Mutational study of a nanobody against a YlbF family regulator

The target was a YlbF family regulator from Methanomicrobiales, or possibly one domain of it: MENQSTSQNDLKSLVKAFAHAILECEEYRTFMQCNEDLERNQEAKNLLIQYQRKQTELQWSGYDATTLDELKDLQMRVKNDETLTKFFSSQEALVDLLKRSNDRISEKIGQTFAQNRQGGCC

The starting nanobody, numbered sequentially like the target, was: QVQLVESGGGLVQPGGRLRLSCAASGFTSSIKSMQWYRQSPGTERELVAAIDIRSGSTDYGDSVKGRFTISRDNAKTTVYLEMNSLKPEDTATYYCSALSSGFIYWGRGTQVTVSS

Predicted starting complex, target first:
């Protein structure tokens, strides 16, 4: 009765607890709010699209100086846009949280499979 | 604070050589690529050399191909520009640039003057 299904349930429970903890973190909620604000701001969305296309163009152009200058101009506009600045900052904060959480999960996954099963949030 | 600091510029005679260095510090995200650009007063900025940090792939401006070599030291996040067979038209301010997390960063530049 308590066999391999118990071990699989322990892994599922750990994954679900991790996902739940991330959804409750301020970093995730802030990112979702900033993303929503960006979706409502057509001017900022258009600027972001132009910026992303220019980044790709720069690499494909072999880092052409004209393309670089155009990207630098767009970058200045991006850095001066409040909606985009908040979006990028919130994204960086969330990525940083995920990196720290990934390190802790890797350690606990190794310990959990070697020890008793203990569900855990965070 | 993110910084790119160029060094190694100076005065050199035609046919001479110089080695520029660009030290990157304060980056929290990995650097995608680094570049050298140059500009003389009254001219547009031009590409000298670029290197993709991950692949090692390089690009060179037409006017410097065969004379300049870009290289990197990933352990210290330092990029070098080896300049050989220097000509008066290579006289310019040389700027280091880096692409990281979608943003372009730019140093203050170092002056290279090639004159008799």
């Amino acid at each position: 009765m308590e066999n391999q299904s118990t071990s699989q349930n322990d892994l599922k429970s750990l994954v679900k607890a991790f996902a739940h903890a991330i959804l409750e973190c301020e970093e995730y909620r802030t990112f979702m709010q900033c993303n929503e604000d960006l979706e409502r701001n057509q001017e900022a969305k258009n600027l972001l699209i132009q910026y992303q296309r220019k980044q790709t163009e720069l690499q494909w152009s072999g880092y052409d100086a004209t393309t670089l200058d155009e990207l630098k101009d767009l970058q200045m506009r991006v850095k001066n846009d409040e909606t985009l600045t908040k979006f990028f900052s919130s994204q960086e904060a969330l990525v940083d949280l995920l990196k720290r959480s990934n390190d802790r999960i890797s350690e606990k996954i190794g310990q959990t499979f070697a020890q008793n099963r203990q569900g855990g949030c965070c | 604070q993110v910084q790119l600091v160029e060094s190694g510029g100076g005065l050199v005679q035609p046919g001479g050589r110089l080695r520029l260095s660009c030290a990157a510090s304060g980056f929290t995200s990995s650097i995608k690529s680094m570049q050298w650009y140059r500009q003389s007063p009254g001219t547009e900025r031009e590409l000298v050399a670029a290197i993709d940090i991950r692949s090692g792939s390089t690009d060179y401006g037409d006017s410097v191909k065969g004379r300049f070599t870009i290289s990197r030291d990933n352990a210290k996040t330092t990029v070098y520009l080896e300049m050989n067979s220097l000509k008066p038209e290579d006289t310019a301010t040389y700027y280091c640039s880096a692409l990281s997390s979608g943003f372009i960063y730019w140093g203050r530049g170092t002056q290279v003057t090639v004159s008799s």

All structures and binding changes described here were predicted computationally, not observed.

The first round mutated alanine 50 to glycine in CDR2. As far as predicted binding went, this was strongly detrimental. Ala50 had packed against the target's Tyr63, and without its methyl group no reliable complex emerged, suggesting that this small contact mattered.

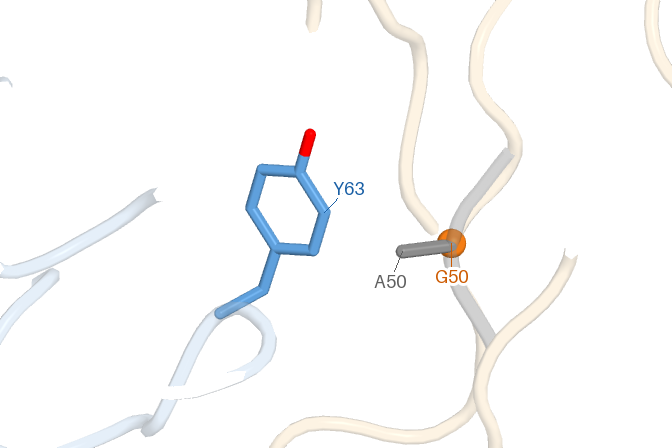
Alanine 50 to glycine beside the target's Tyr63, with the old side chain in gray, the new in orange and target residues in blue. Here and below, any dashes link polar atoms that lie close in one sampled model; the discussion ignores those that don't recur across predictions.

Mutating phenylalanine 103 to tyrosine in CDR3 seemed to enhance predicted affinity greatly. The ring kept its contacts with the target's Gln75 and Lys79 and added Phe88, while the binder's Leu99 came to rest against Gln55 and Gln59. A hydroxylated ring plausibly suited this partly polar surface, and the variant became the incumbent.

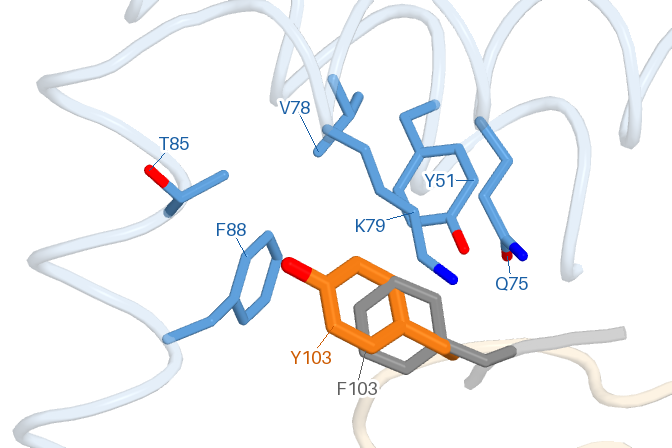
Phenylalanine 103 to tyrosine among the target's Gln75, Lys79 and Phe88.

The next round changed tyrosine 103 to methionine, and the computed verdict was sharply negative. No dependable binding arrangement was found. A flexible chain probably could not replace the flat ring that had lain against the target's Gln75, Lys79 and Phe88.

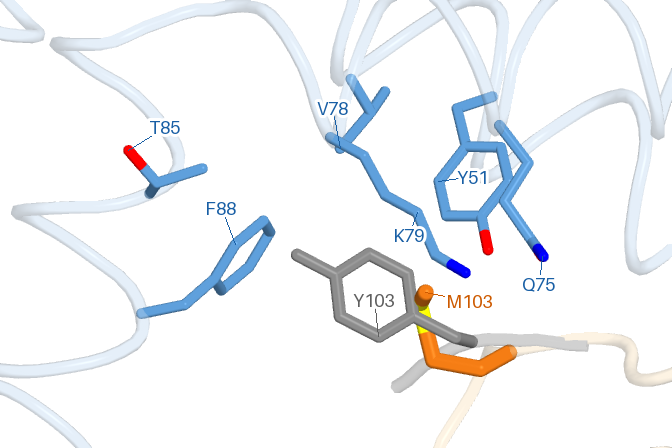
Tyrosine 103 to methionine near the target's Gln75, Lys79 and Phe88.

In brief, aspartate 59 to leucine in CDR2 was predicted to be much worse. Asp59 had only grazed the target's Gly62 and Tyr63, yet the mutant could not be placed with confidence. Such faint contacts did not explain the loss.

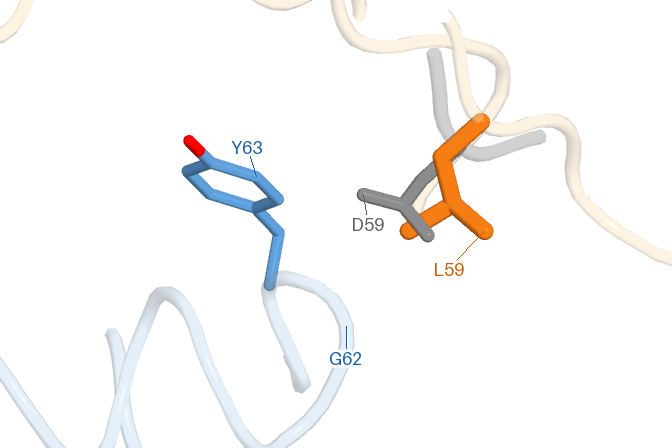
Aspartate 59 to leucine beside the target's Gly62 and Tyr63.

Phenylalanine 27 to asparagine in CDR1, together with aspartate 59 to threonine, appeared beneficial to modelled binding. Phe27 had made no lasting contact, whereas Asn27 lay against the target's Glu92, which also formed a hydrogen bond with the backbone of the binder's Gln1. Thr59 remained marginal to the interface. A polar amide may have suited the glutamate, but neither mutation was tested alone. Both were carried forward.

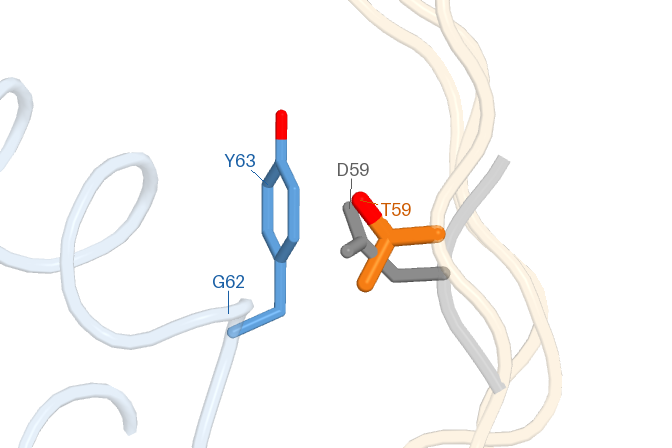
Aspartate 59 to threonine beside the target's Gly62 and Tyr63.

For predicted binding, isoleucine 104 to tyrosine in CDR3 was highly unfavorable. The ring preserved the packing on the target's Leu71 and the backbone hydrogen bond to Gln75, and also reached Leu58 and Leu68. However, the binder's Leu99 and Gln1 lost their contacts, suggesting that the extra bulk displaced other parts of the interface.

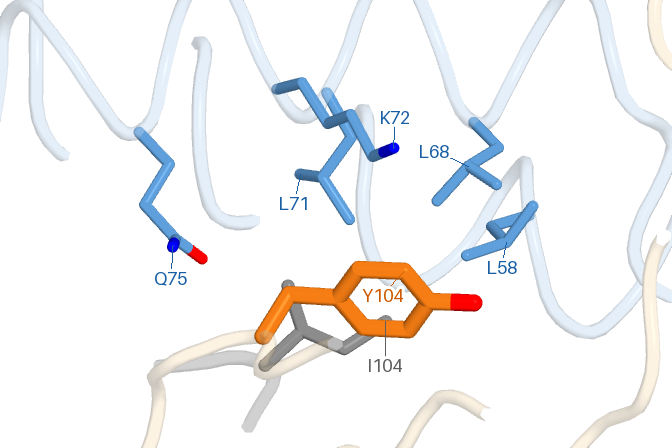
Isoleucine 104 to tyrosine among the target's Leu58, Leu68, Leu71 and Gln75.

Glutamine 35 to valine in CDR1, combined with isoleucine 104 to tryptophan, seemed to diminish computed affinity severely. Val35 still touched the target's Tyr63, and Trp104 extended beyond Leu71 to Leu58 and Tyr63. The binder's Leu99 and Gln1 again disengaged, consistent with crowding at position 104, although the valine may have contributed.

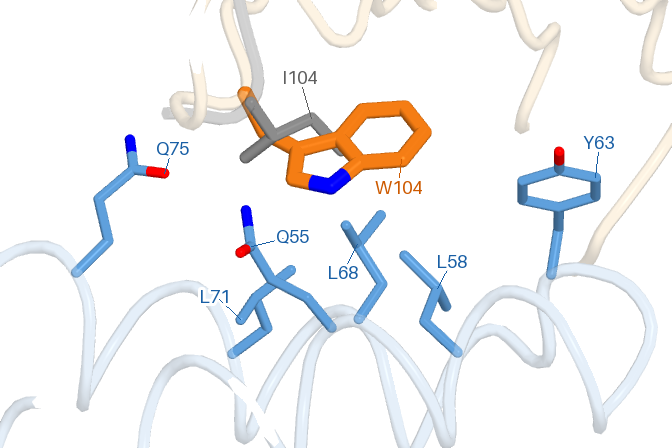
Isoleucine 104 to tryptophan among the target's Leu58, Tyr63, Leu71 and Gln75.

The following round paired leucine 99 to phenylalanine with tyrosine 103 to phenylalanine, and the predicted verdict was heavily against it. Phe99 retained the target's Gln55 but lost Gln59, while Phe103 added Val78 to the existing contacts. The second round had already favored tyrosine at 103, so the effect of Phe99 remained uncertain.

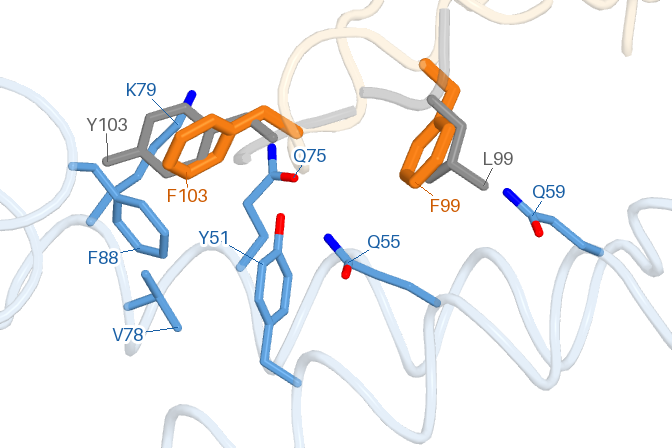
Leucine 99 and tyrosine 103, each to phenylalanine, near the target's Gln55, Gln59, Val78 and Phe88.

Summed up in a word, aspartate 52 to glutamate with threonine 59 to serine, both in CDR2, was neutral in the predictions. The longer Glu52 formed a hydrogen bond to the target's Tyr63, where Asp52 had made no stable contact, and Ser59 was as peripheral as threonine. The new bond brought no net advantage, and the incumbent stood.

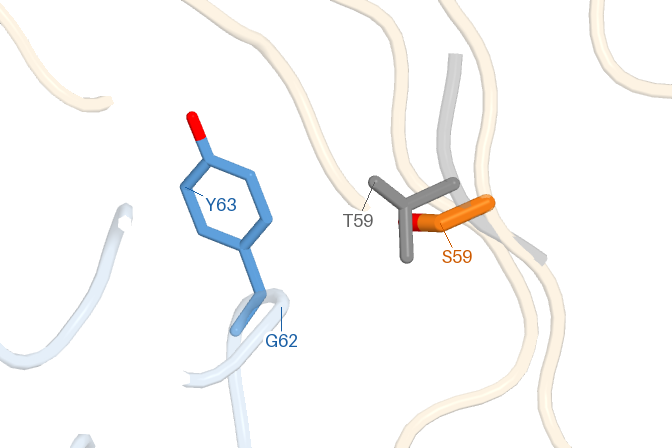
Threonine 59 to serine beside the target's Gly62 and Tyr63.

Serine 100 to isoleucine in CDR3 appeared very detrimental to modelled binding. The serine's backbone had hydrogen-bonded to the target's Gln55, whereas isoleucine made no persistent contact, and the binder's Gln1 lost its bond to Glu92. The branched side chain may have altered the loop's conformation.

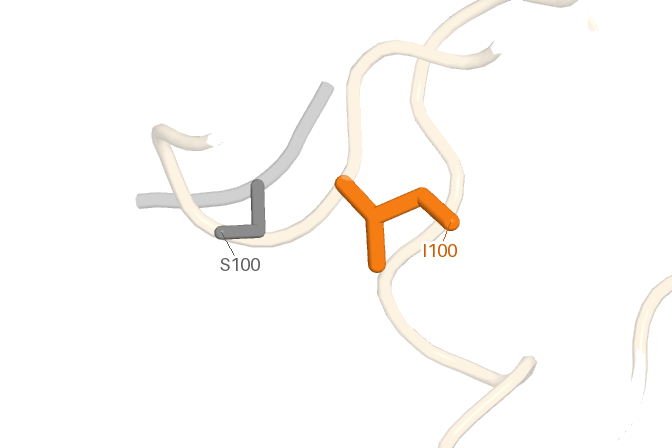
Serine 100 to isoleucine, with no target residue near enough to be drawn.

Where predicted binding was concerned, tyrosine 103 to serine was a major setback. Serine lost the packing on the target's Gln75, Lys79 and Phe88, merely brushing Tyr51, Gln55 and Gln75, and the binder's Gln1, Gly102 and Trp106 also lost contacts. A hydroxyl without the ring was apparently insufficient.

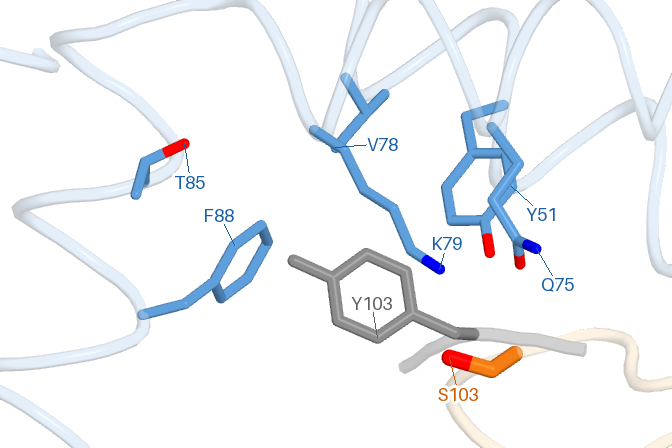
Tyrosine 103 to serine near the target's Tyr51, Gln75, Lys79 and Phe88.

Glycine 102 to tyrosine in CDR3 seemed to raise predicted affinity. Of the backbone hydrogen bonds to the target's Tyr51 and Gln55, only the first survived, but the new ring packed against Phe88, Gln91 and Glu92. The binder's Thr59 also settled against Gly62. Covering a helical surface that glycine could not reach probably outweighed the lost bond, and this variant became the incumbent.

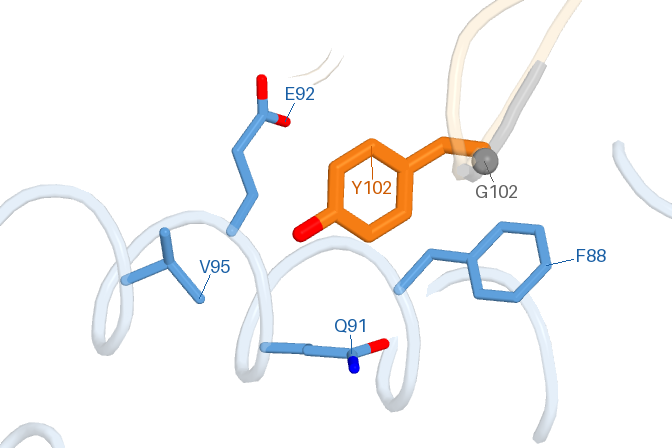
Glycine 102 to tyrosine against the target's Phe88, Gln91 and Glu92.

Tyrosine 103 to lysine was then combined with isoleucine 104 to tryptophan, and the computed verdict was far worse. No credible complex was obtained. Either mutation could have been responsible, since lysine replaced a ring with a positive charge near the target's Lys79, and tryptophan added bulk near Leu71.

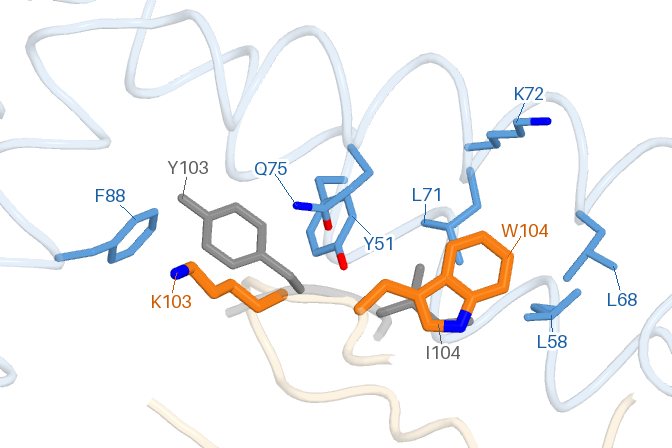
Tyrosine 103 to lysine and isoleucine 104 to tryptophan near the target's Leu71, Gln75 and Phe88.

Put simply, lysine 32 to isoleucine with serine 33 to glycine, both in CDR1, was predicted to be much poorer. Ile32 packed on the target's Gln55, which lysine had only skimmed, but Gly33 gave up the hydrogen bond to Tyr63. The binder's Tyr37 also lost its bond to the Tyr63 backbone. New CDR3 backbone bonds to the target's Tyr51 apparently did not compensate.

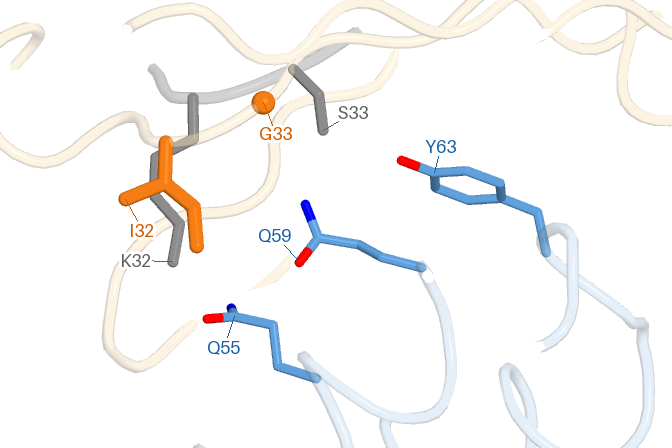
Lysine 32 to isoleucine and serine 33 to glycine near the target's Gln55, Gln59 and Tyr63.

Glutamine 35 to phenylalanine with alanine 50 to histidine appeared severely damaging to modelled binding. Both rings touched the target's Tyr63, as their predecessors had, but the binder's Ser33 lost its hydrogen bond to that residue, Thr59 left Gly62 and Leu99 left Gln55. Together the rings may have overfilled the space around Tyr63.

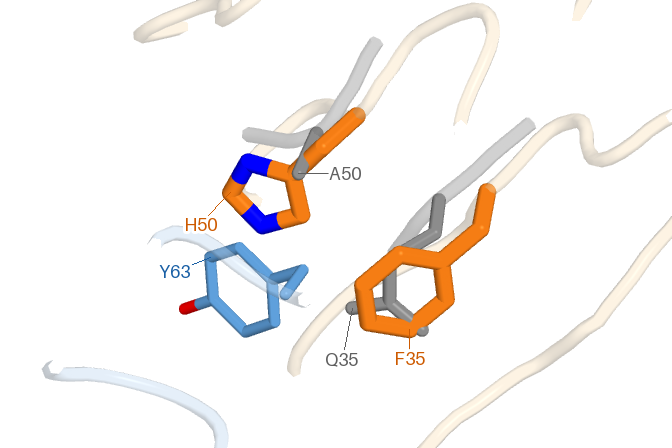
Glutamine 35 to phenylalanine and alanine 50 to histidine around the target's Tyr63.

In terms of predicted binding, glutamine 35 to leucine was strongly deleterious. Leucine still packed on the target's Tyr63, and the binder's Tyr102 gained contacts with Leu48 and Gln91, but the hydrogen bonds from Ser33 to Tyr63 and Asn27 to Glu92 disappeared. Glutamine's unbranched, polar side chain may have helped to position Tyr63 in a way that hydrophobic replacements could not.

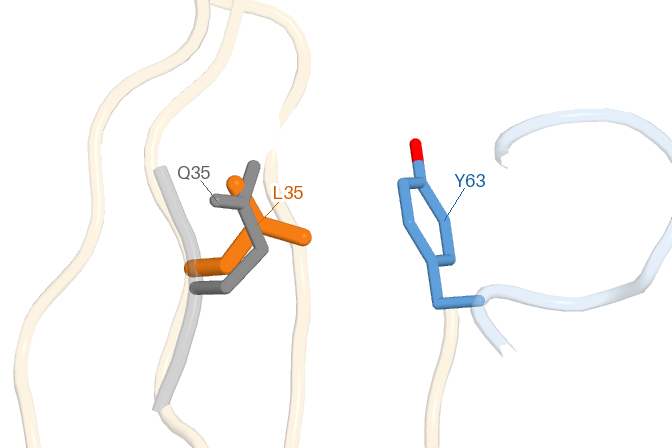
Glutamine 35 to leucine beside the target's Tyr63.

Tyrosine 103 to tryptophan seemed to lower computed affinity drastically. The larger ring added the target's Tyr51 and Val78 to the existing contacts, but the binder's Asn27 separated from Glu92 and Leu99 from Gln55. As at position 104, a wider local footprint apparently came at the expense of the overall fit.

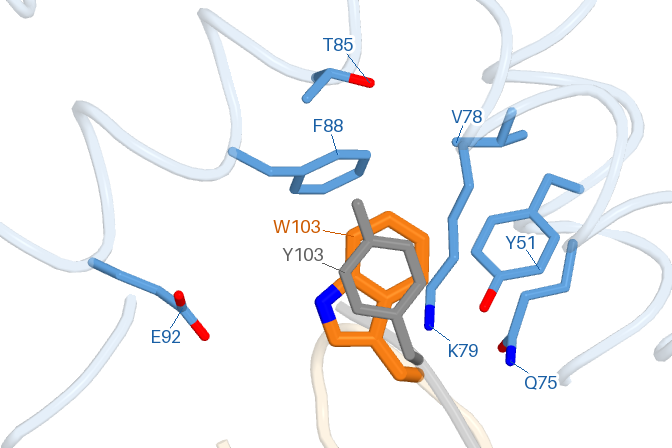
Tyrosine 103 to tryptophan among the target's Tyr51, Gln75, Val78, Lys79 and Phe88.

Serine 100 to tyrosine was paired with tyrosine 102 to valine, and the predicted verdict was deeply unfavorable. The backbone hydrogen bonds to the target's Gln55 and Tyr51 persisted, but Val102 packed only on Phe88, abandoning Gln91 and Glu92, and the binder's Asn27 also left Glu92. The shorter reach of valine was a plausible cause, though Tyr100 could not be excluded.

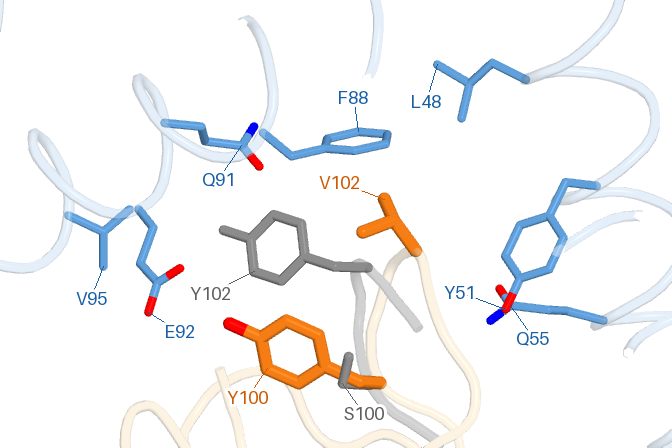
Serine 100 to tyrosine and tyrosine 102 to valine near the target's Tyr51, Gln55, Phe88, Gln91 and Glu92.

The best design overall carried Asn27, Thr59, Tyr102 and Tyr103. It was predicted to bind far better than the starting nanobody, with a confidently modelled interface, and its sequence was: QVQLVESGGGLVQPGGRLRLSCAASGNTSSIKSMQWYRQSPGTERELVAAIDIRSGSTTYGDSVKGRFTISRDNAKTTVYLEMNSLKPEDTATYYCSALSSYYIYWGRGTQVTVSS

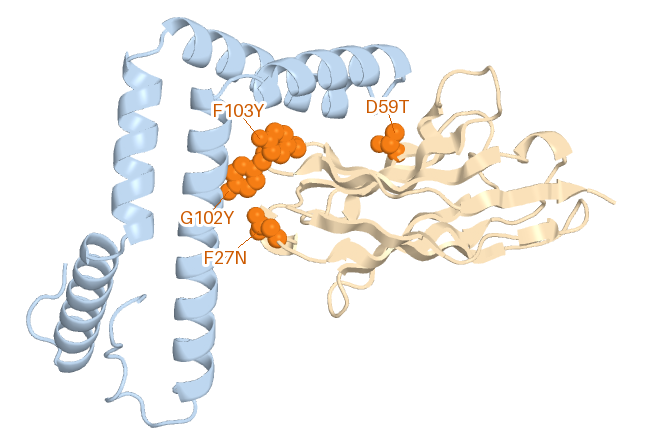
The final complex, with the target in pale blue, the binder in pale orange and the side chains that differ from the start as orange spheres.

The predictions favored a binder that held two regions of this target. On the helices, they favored tyrosine at CDR3 position 103, against the target's Gln75, Lys79 and Phe88, and at 102, against Phe88, Gln91 and Glu92. Beside these, the preferred residues were compact: Ile104 on the target's Leu71, Leu99 on Gln55 and Gln59, and Ser100 with its backbone bonded to Gln55. Around the target's loop residue Tyr63, they favored hydrogen bonds from the binder's Ser33 and Tyr37 and close packing from Gln35, Leu47 and Ala50. A polar Asn27 near the target's Glu92 and a small Thr59 near Gly62 were supported only as a pair.

The predictions disfavored any tested replacement of Tyr103, aromatic bulk at 104, hydrophobic residues at 35, glycine at 50, leucine at 59 and isoleucine at 100. Additional contacts at a mutated position were a poor guide when they came with the loss of established contacts elsewhere.